# A nanobody against an anti-sigma factor antagonist

Our target was an anti-sigma factor antagonist, a member of a protein family that helps regulate bacterial transcription. The site spanned its N-terminal strand, a neighbouring strand running into a proline-rich loop, and the helices alongside.

Here is the target: MNAVTFSPHPSERALVPFPPEIDFSNADGLLPLIMAQARPDSGRPPRVVVLDLTATQFMDSQGVRLINDVRRLLRPGARVSVVACPESVASRVLELTGLRRDIPVYDNLPEAMAA

And here is the starting nanobody: QVQLVESGGGLVQPGGSLRLSCAASGFTFSYFGMNWVRQPPGKGLEWVSGIRAFTGRTTYADSVEGRFTIIRDNDKKMVYLQMTSLKTEDTAVYYCAKDVGGFGGGSGRTVTLSSEGQGTQVTVSS

Structure prediction before any mutation:
Amino acid sequence: MNAVTFSPHPSERALVPFPPEIDFSNADGLLPLIMAQARPDSGRPPRVVVLDLTATQFMDSQGVRLINDVRRLLRPGARVSVVACPESVASRVLELTGLRRDIPVYDNLPEAMAA
Amino acid sequence: QVQLVESGGGLVQPGGSLRLSCAASGFTFSYFGMNWVRQPPGKGLEWVSGIRAFTGRTTYADSVEGRFTIIRDNDKKMVYLQMTSLKTEDTAVYYCAKDVGGFGGGSGRTVTLSSEGQGTQVTVSS
């Protein structure tokens, strides 16, 4: 296996997709994959990590724990924000858990990437 | 073991179209971003396009944006590159590549080329 790095320019922002479903069955396995994207081994780490939940159709308390674990592991070097579709299950879970008080949440990708 | 097998290349005239295919195995395909890279004659590898896991968001090198489309099919574990409006500058060996660092596809990334894949040759000439 030959790994090749393409590094056109250092980026201040990383966009990390989340899966359609997050629960106890996959949350622990997702964390290292998310961190590899959010904190790459090569190059300068991003200052902002945007978690892209626009494809997430189901999320329970394990999804909230996963988001908080990512935030904790990225401090203090990177800020974390979330993009989620309005009226989605993910958006409702973020509202009901109060996570919106702790993390900026945007309802579209252009806004999340511009902030 | 990651295996990526490319096909669909050939000889076309400028302005023509081709669709490249990549069959993937040896990893949880739906969890990883996928990419196309190419090697023009006498040059190094050049990233062409990427498609993210889950969201399916796509990115393209400036030189191919608007002409090439990357597509993935998770059920069949396939990646495609639909190429249109081909130019002589697109002549290269094309390789399919898996993101090393998780779900992404796009800039600033490390990708894996299969040891079994030899790429697929695309030649655009009059």

Every structure and binding effect you will meet was computed, and none was measured. Numbering runs sequentially along each chain, and residues are the binder's unless I assign them to the target.

At the start, the long third binding loop, CDR3, paired backbone to backbone with target Asn2, Val4 and Phe6, while framework residues Val37, Leu45 and Trp47 gathered around that Phe6. In CDR2, Phe54 lay along target Pro17 to Pro20. In CDR1, Phe32 rested on the target's helix at Leu33.

In each round, a script made changes to the best design so far, which I'll call the parent.

## CDR2 and the target's proline-rich loop

Round 1 changed arginine 52 to lysine, phenylalanine 54 to valine and valine 100 to leucine. The predicted effect was strongly unfavorable for binding. Arg52 had hydrogen-bonded to the backbone of target Leu15, Phe54 had covered the prolines, and Val100 had only grazed target Ala3. The variant could not be placed reliably, so I can only suggest that valine was a poor substitute for an aromatic face, which stacks well on proline rings.

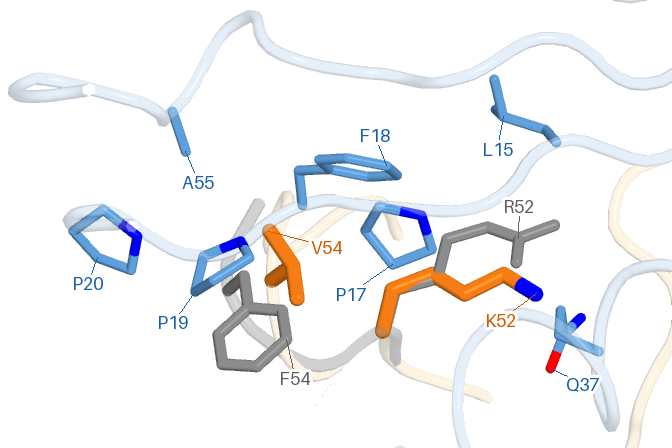
Phenylalanine 54 to valine and arginine 52 to lysine are overlaid on the parent's pose near target Leu15 and Pro17 to Pro20, with old side chains gray, new ones orange and target residues blue. In every panel, a dashed line is a polar contact in that particular model; some don't hold up in repeat predictions, and the text doesn't count them.

Round 2 tried arginine 52 to serine, phenylalanine 54 to methionine and arginine 57 to glutamine. Should the binder carry these, the prediction went, its affinity would fall. Arg57 had formed a salt bridge with target Asp52 and a hydrogen bond with target Thr54. Neutral glutamine cannot keep a salt bridge, but with no dependable pose, the blame could not be divided.

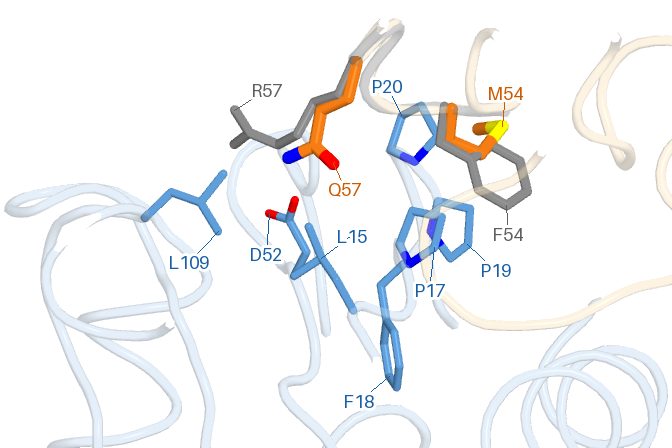
Phenylalanine 54 to methionine and arginine 57 to glutamine are laid onto the parent's pose beside target Pro17 to Pro20, Asp52 and Leu109.

Round 3 combined threonine 55 to asparagine, valine 100 to leucine and serine 107 to phenylalanine. These were predicted to render the binder less potent at binding than its parent. Only Thr55 had held a firm contact, on target Pro17. The new arrangement was uncertain, and the starting design remained the parent.

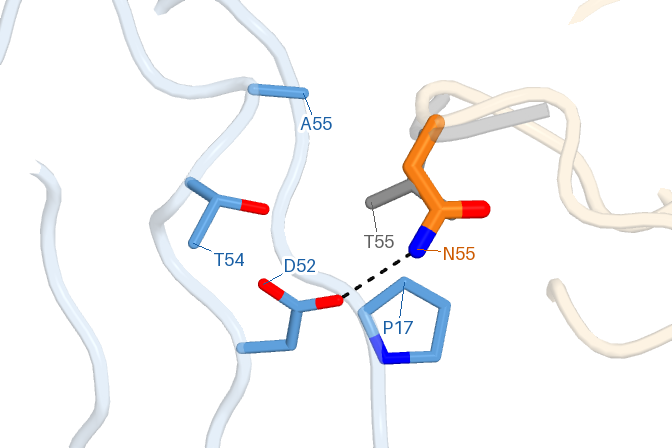
Threonine 55 to asparagine is shown with target Pro17, Asp52, Thr54 and Ala55.

Round 4 changed arginine 52 to phenylalanine and valine 100 to leucine. Benchmarked against the parent, the variant ranked higher for predicted binding. Phe52 gave up the hydrogen bond to target Leu15 but stayed against target Pro17, while Leu100 found no lasting partner. Elsewhere, Phe103 exchanged target Leu30 for Gln37. An aromatic ring may suit that nonpolar patch better than a charged group, although neither change was tested alone. Both were carried forward.

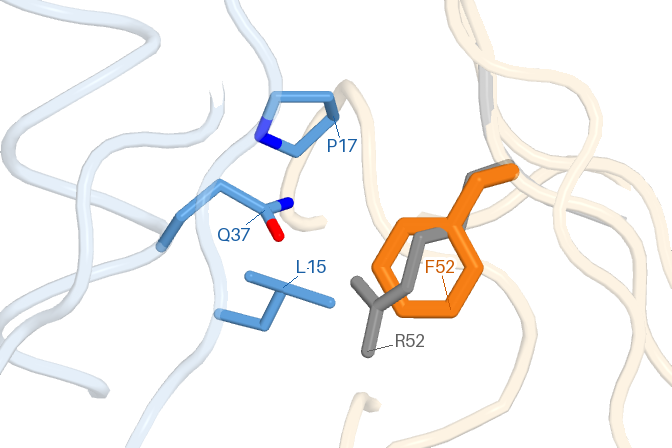
Arginine 52 to phenylalanine appears beside target Leu15, Pro17 and Gln37.

Round 5 took phenylalanine 52 to methionine, phenylalanine 54 to leucine and threonine 55 to alanine. Computed binding afterwards was far weaker. All three original residues had leaned on target Pro17, and no trustworthy pose emerged without them. The replacements were nonpolar, which suggests that this surface needed shape as well as greasiness.

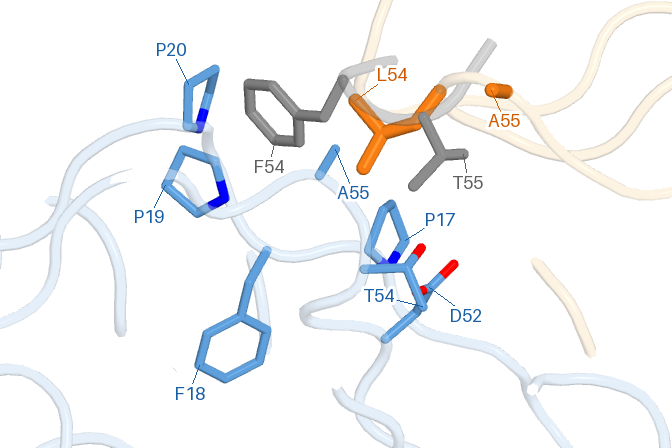
Phenylalanine 54 to leucine and threonine 55 to alanine are drawn with target Pro17 to Pro20 and Ala55.

Round 6 brought threonine 55 to asparagine, arginine 57 to glutamine and glycine 102 to serine. The modelled effect on binding was highly unfavorable. In this parent, Thr55 touched target Pro17, Arg57 lay against target Leu15, and Gly102 brushed target Gln37. The variant's placement was too uncertain to show which mattered.

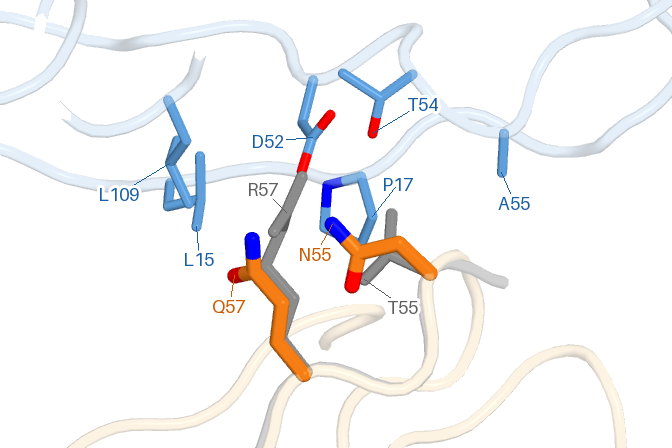
Threonine 55 to asparagine and arginine 57 to glutamine are superimposed on the parent's pose near target Leu15, Pro17 and Asp52.

## The binding loops along the target's helix and strands

Round 7 changed serine 30 to threonine, phenylalanine 32 to tyrosine and phenylalanine 103 to valine. With these in place, affinity was expected to rise. Tyr32 met target Leu33, a contact Phe32 had by then lost, and position 30 had no stable contact before or after. Phe103 had nestled among target Pro17, Leu33, Ile34 and Gln37, whereas Val103 merely skimmed target Leu15. Gly104 also lost a backbone hydrogen bond to target Gln37. So the contacts did not readily explain the gain, but this became the parent.

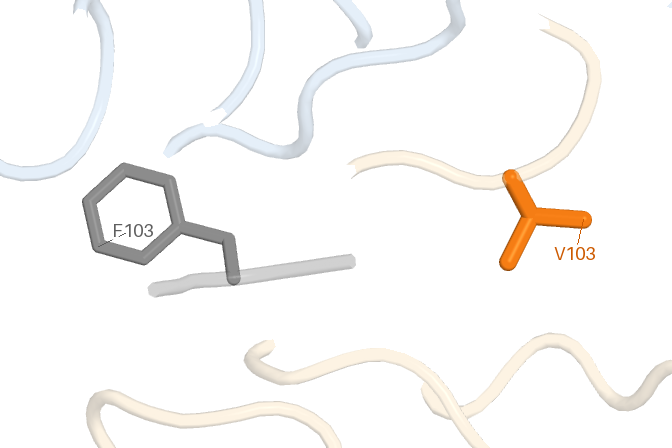
Phenylalanine 103 to valine is shown with the old binder laid onto the new pose.

Round 8 tried glycine 33 to serine, serine 107 to glycine and threonine 112 to aspartate. The computation suggested that these would make a less potent binder. Position 33 stayed unengaged, and Asp112 kept threonine's contact with target Met1. Position 107 moved from grazing the target loop around Pro40 to grazing target Phe6. Leu100 picked up target Met1 and Ala3, but Leu45 let go of target Val4, perhaps the more valuable contact.

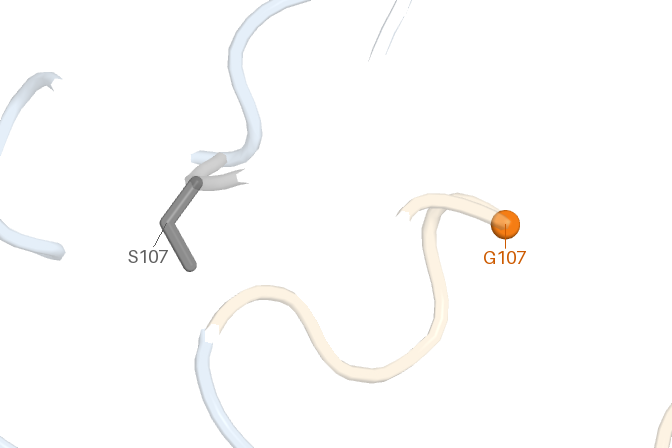
Serine 107 to glycine is shown with the old binder superimposed on the new pose.

Round 9 combined tyrosine 32 to phenylalanine, phenylalanine 52 to lysine and arginine 57 to glutamine. Set against the parent, it ranked far lower for predicted binding. Tyr32 had contacted target Leu33, Phe52 had covered target Leu15 and Pro17, and Arg57 had again been paired with target Asp52. No reliable pose resulted. Putting a charge on a nonpolar patch while removing a salt bridge would be a plausible cause.

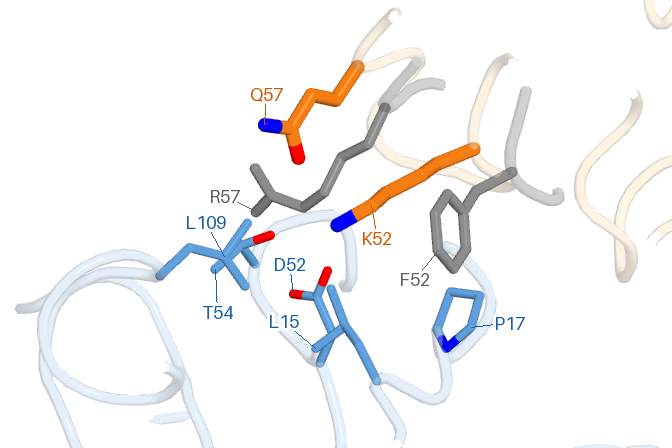
Arginine 57 to glutamine and phenylalanine 52 to lysine appear with target Leu15, Pro17 and Asp52.

Round 10 changed threonine 58 to lysine, glycine 104 to phenylalanine and glycine 105 to threonine. Predicted binding afterwards was far stronger. The two CDR3 glycines had offered the target almost nothing. Now Phe104 settled against target Pro8, Glu12, Arg13, Ala14 and Pro46. Thr105 hydrogen-bonded to the backbone of target Arg13 through both its own backbone and its hydroxyl, and touched target Leu15 and Met113.

Nearby, Gly102 gained backbone hydrogen bonds with target Ala36 and Gln37. Phe54 regained target Pro20, though Val111 lost its packing against target Phe6. Position 58 made no steady contact either way, so I suspect the gain came from filling unused surface and stiffening CDR3. All three changes passed into the new parent.

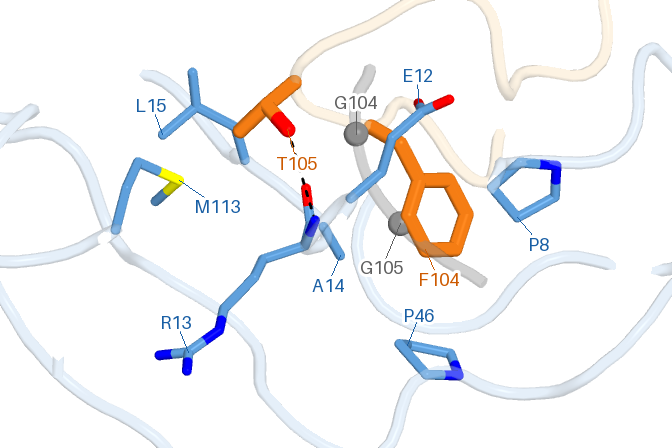
Glycine 104 to phenylalanine and glycine 105 to threonine are drawn among target Pro8, Glu12 to Leu15, Pro46 and Met113.

## The proline-rich loop and its flanks

Round 11 took phenylalanine 54 to isoleucine, threonine 55 to arginine and glycine 101 to isoleucine. The computed effect was strongly unfavorable for binding. Phe54 had spanned the prolines, Thr55 had sat against target Ala55, and Gly101 had skimmed target Ala36 and Gln37. Losing the ring or crowding the smaller positions might have been responsible, but there was no convincing pose to inspect.

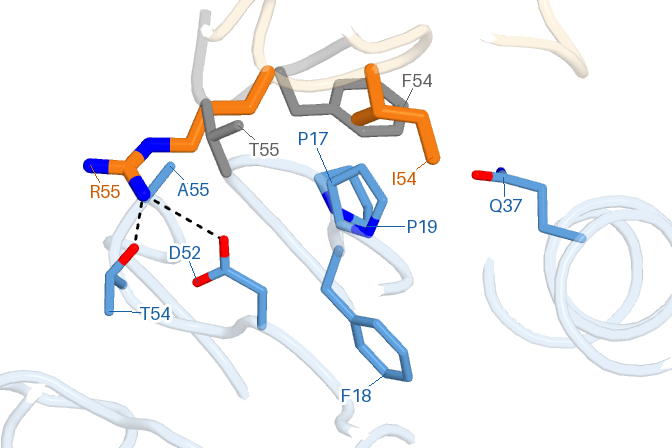
Phenylalanine 54 to isoleucine and threonine 55 to arginine appear near target Pro17 to Pro19 and Ala55.

Round 12 changed tyrosine 31 to phenylalanine and arginine 57 to phenylalanine. Should the binder carry both, its affinity was predicted to fall sharply. Tyr31 had rested on target Leu33, and Arg57 on target Leu109. Phenylalanine could in principle pack against either leucine, so those contacts did not explain the result, and the variant's own remained unresolved.

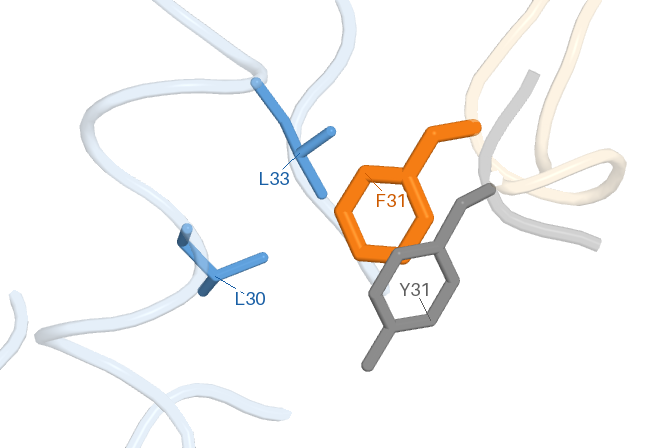
Tyrosine 31 to phenylalanine is shown beside target Leu30 and Leu33.

## Around the target's Ala36 and Gln37

Round 13 tried glycine 102 to serine and serine 107 to glutamate. These were predicted to leave the binder much less potent at binding. Ser102 made only glancing contacts where glycine had bonded to the backbone of target Ala36 and Gln37. Position 107 lost its backbone hydrogen bond to target Glu12 and just reached target His9. Despite new contacts with target Ser11, Val103 lost its backbone pairing with target Leu15, and Phe104 left target Pro8. Either crowding at 102 or repulsion between the glutamates could have shifted the loop.

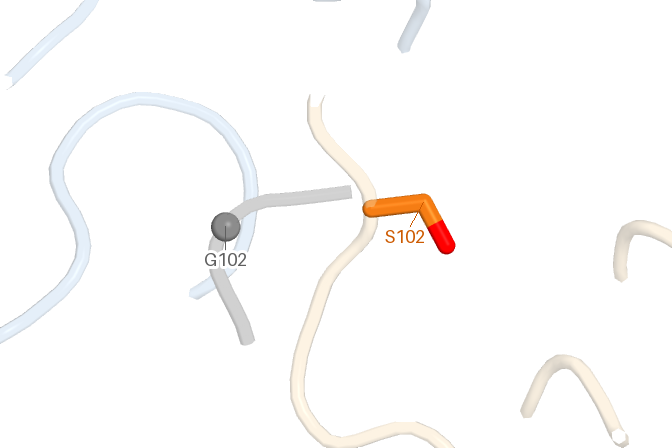
Glycine 102 to serine is shown with the old binder overlaid on the new pose.

Round 14 combined tyrosine 31 to alanine, arginine 57 to glutamine and glycine 102 to asparagine. Compared with the parent, it ranked far lower for modelled binding. Contacts with target Leu33, Leu109, Ala36 and Gln37 were all at stake together, and without a credible pose I cannot separate their roles.

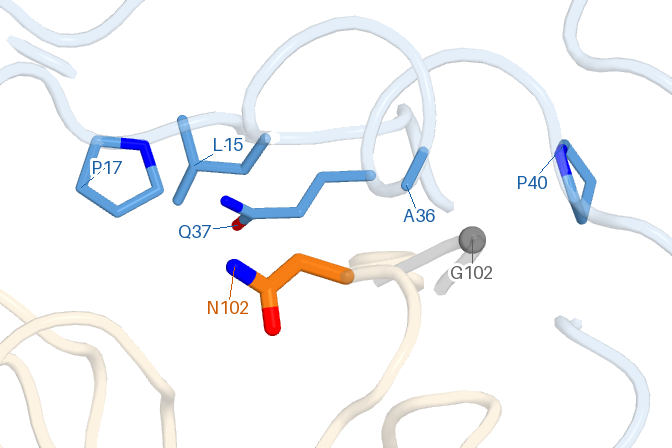
Glycine 102 to asparagine is laid onto the parent's pose near target Leu15, Ala36 and Gln37.

Round 15 changed phenylalanine 52 to leucine, threonine 55 to valine and glycine 102 to asparagine. Binding afterwards was computed to be far weaker. Leu52 kept target Leu15 and Pro17, and Val55 kept target Ala55. Asn102, however, traded glycine's backbone pairing for a side-chain hydrogen bond to the backbone of target Gln37, and leaned on target Pro40 and Pro46. That points toward position 102, without isolating it.

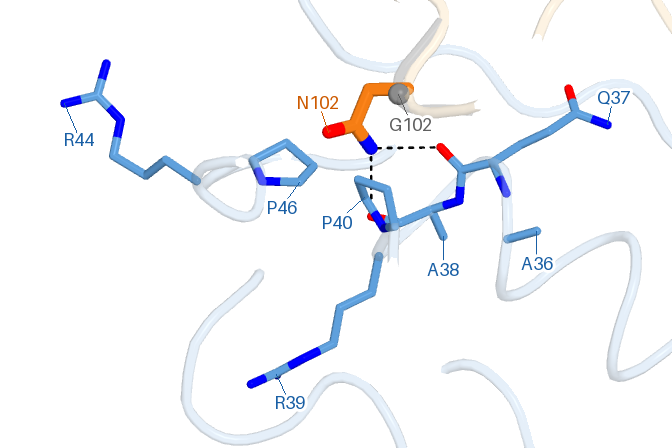
Glycine 102 to asparagine appears with target Ala36 to Pro40, Arg44 and Pro46.

Round 16 took leucine 100 to tyrosine and glycine 102 to tyrosine. The predicted effect on binding was very unfavorable. Position 100 left target Met1, position 102 lost its backbone bonds, and both rings scarcely reached the target. Val103 came unpaired from target Leu15, and Phe104 swapped target Pro8 and Glu12 for Met113. The added bulk probably unseated this stretch of CDR3.

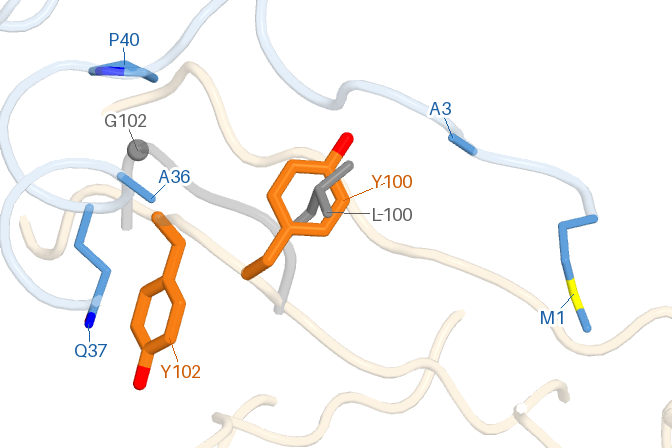
Leucine 100 to tyrosine and glycine 102 to tyrosine are drawn with target Met1, Ala3, Ala36 and Gln37.

Round 17 changed tyrosine 32 to phenylalanine, phenylalanine 52 to glutamine and lysine 58 to threonine. With these, affinity was expected to drop steeply. Phe32 still met target Leu33, and position 58 stayed unengaged, but Gln52 kept only target Pro17, losing Leu15. In CDR3, Gly102 lost its bond to target Gln37, Val103 its bond to target Leu15, and Phe104 its contact with target Pro8. Perhaps the ring at 52 had helped support that loop.

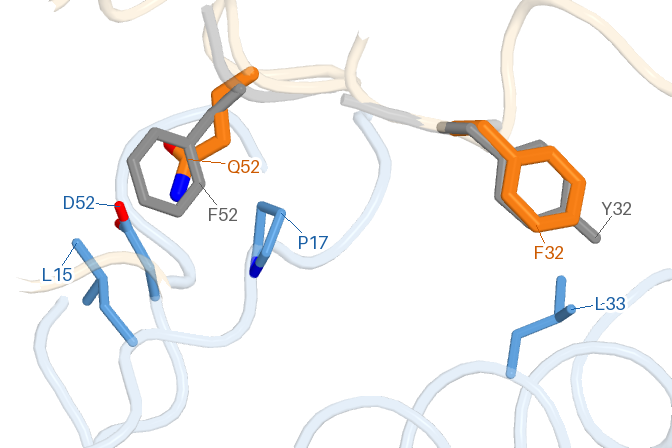
Phenylalanine 52 to glutamine and tyrosine 32 to phenylalanine appear beside target Leu15, Pro17 and Leu33.

## The interface as a whole

The best design came from round 10 and also carried the changes from rounds 4 and 7. Its predicted binding ranked far above that of the start, and its interface was modelled with confidence.

Here is its sequence: QVQLVESGGGLVQPGGSLRLSCAASGFTFTYYGMNWVRQPPGKGLEWVSGIFAFTGRKTYADSVEGRFTIIRDNDKKMVYLQMTSLKTEDTAVYYCAKDLGGVFTGSGRTVTLSSEGQGTQVTVSS

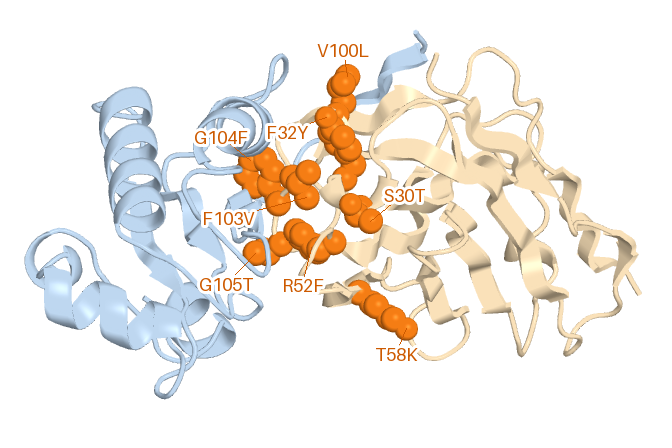
The whole final complex is shown with the target pale blue, the binder pale orange and the side chains that differ from the start as orange spheres.

So what did this target want? Because changes always came in groups, the lesson for any one position is an inference. The predictions favored a CDR3 that bonded through its backbone: Arg109, Val111 and Leu113 along the target's N-terminal strand, and Gly102, Val103 and Thr105 against its helix and neighbouring strand. That arrangement went with a compact side chain at 103, an aromatic ring at 104 and a small hydroxyl-bearing residue at 105. Nonpolar framework residues covered target Val4 and Phe6.

The predictions also favored phenylalanines at 52 and 54 over target Leu15 and the prolines, tyrosines at 31 and 32 against target Leu33, threonine at 55 and arginine at 57, even though its salt bridge came and went. They argued against giving position 102 a side chain, trading away the CDR2 rings, or replacing Thr55 or Arg57, since every variant that did so ranked below its parent.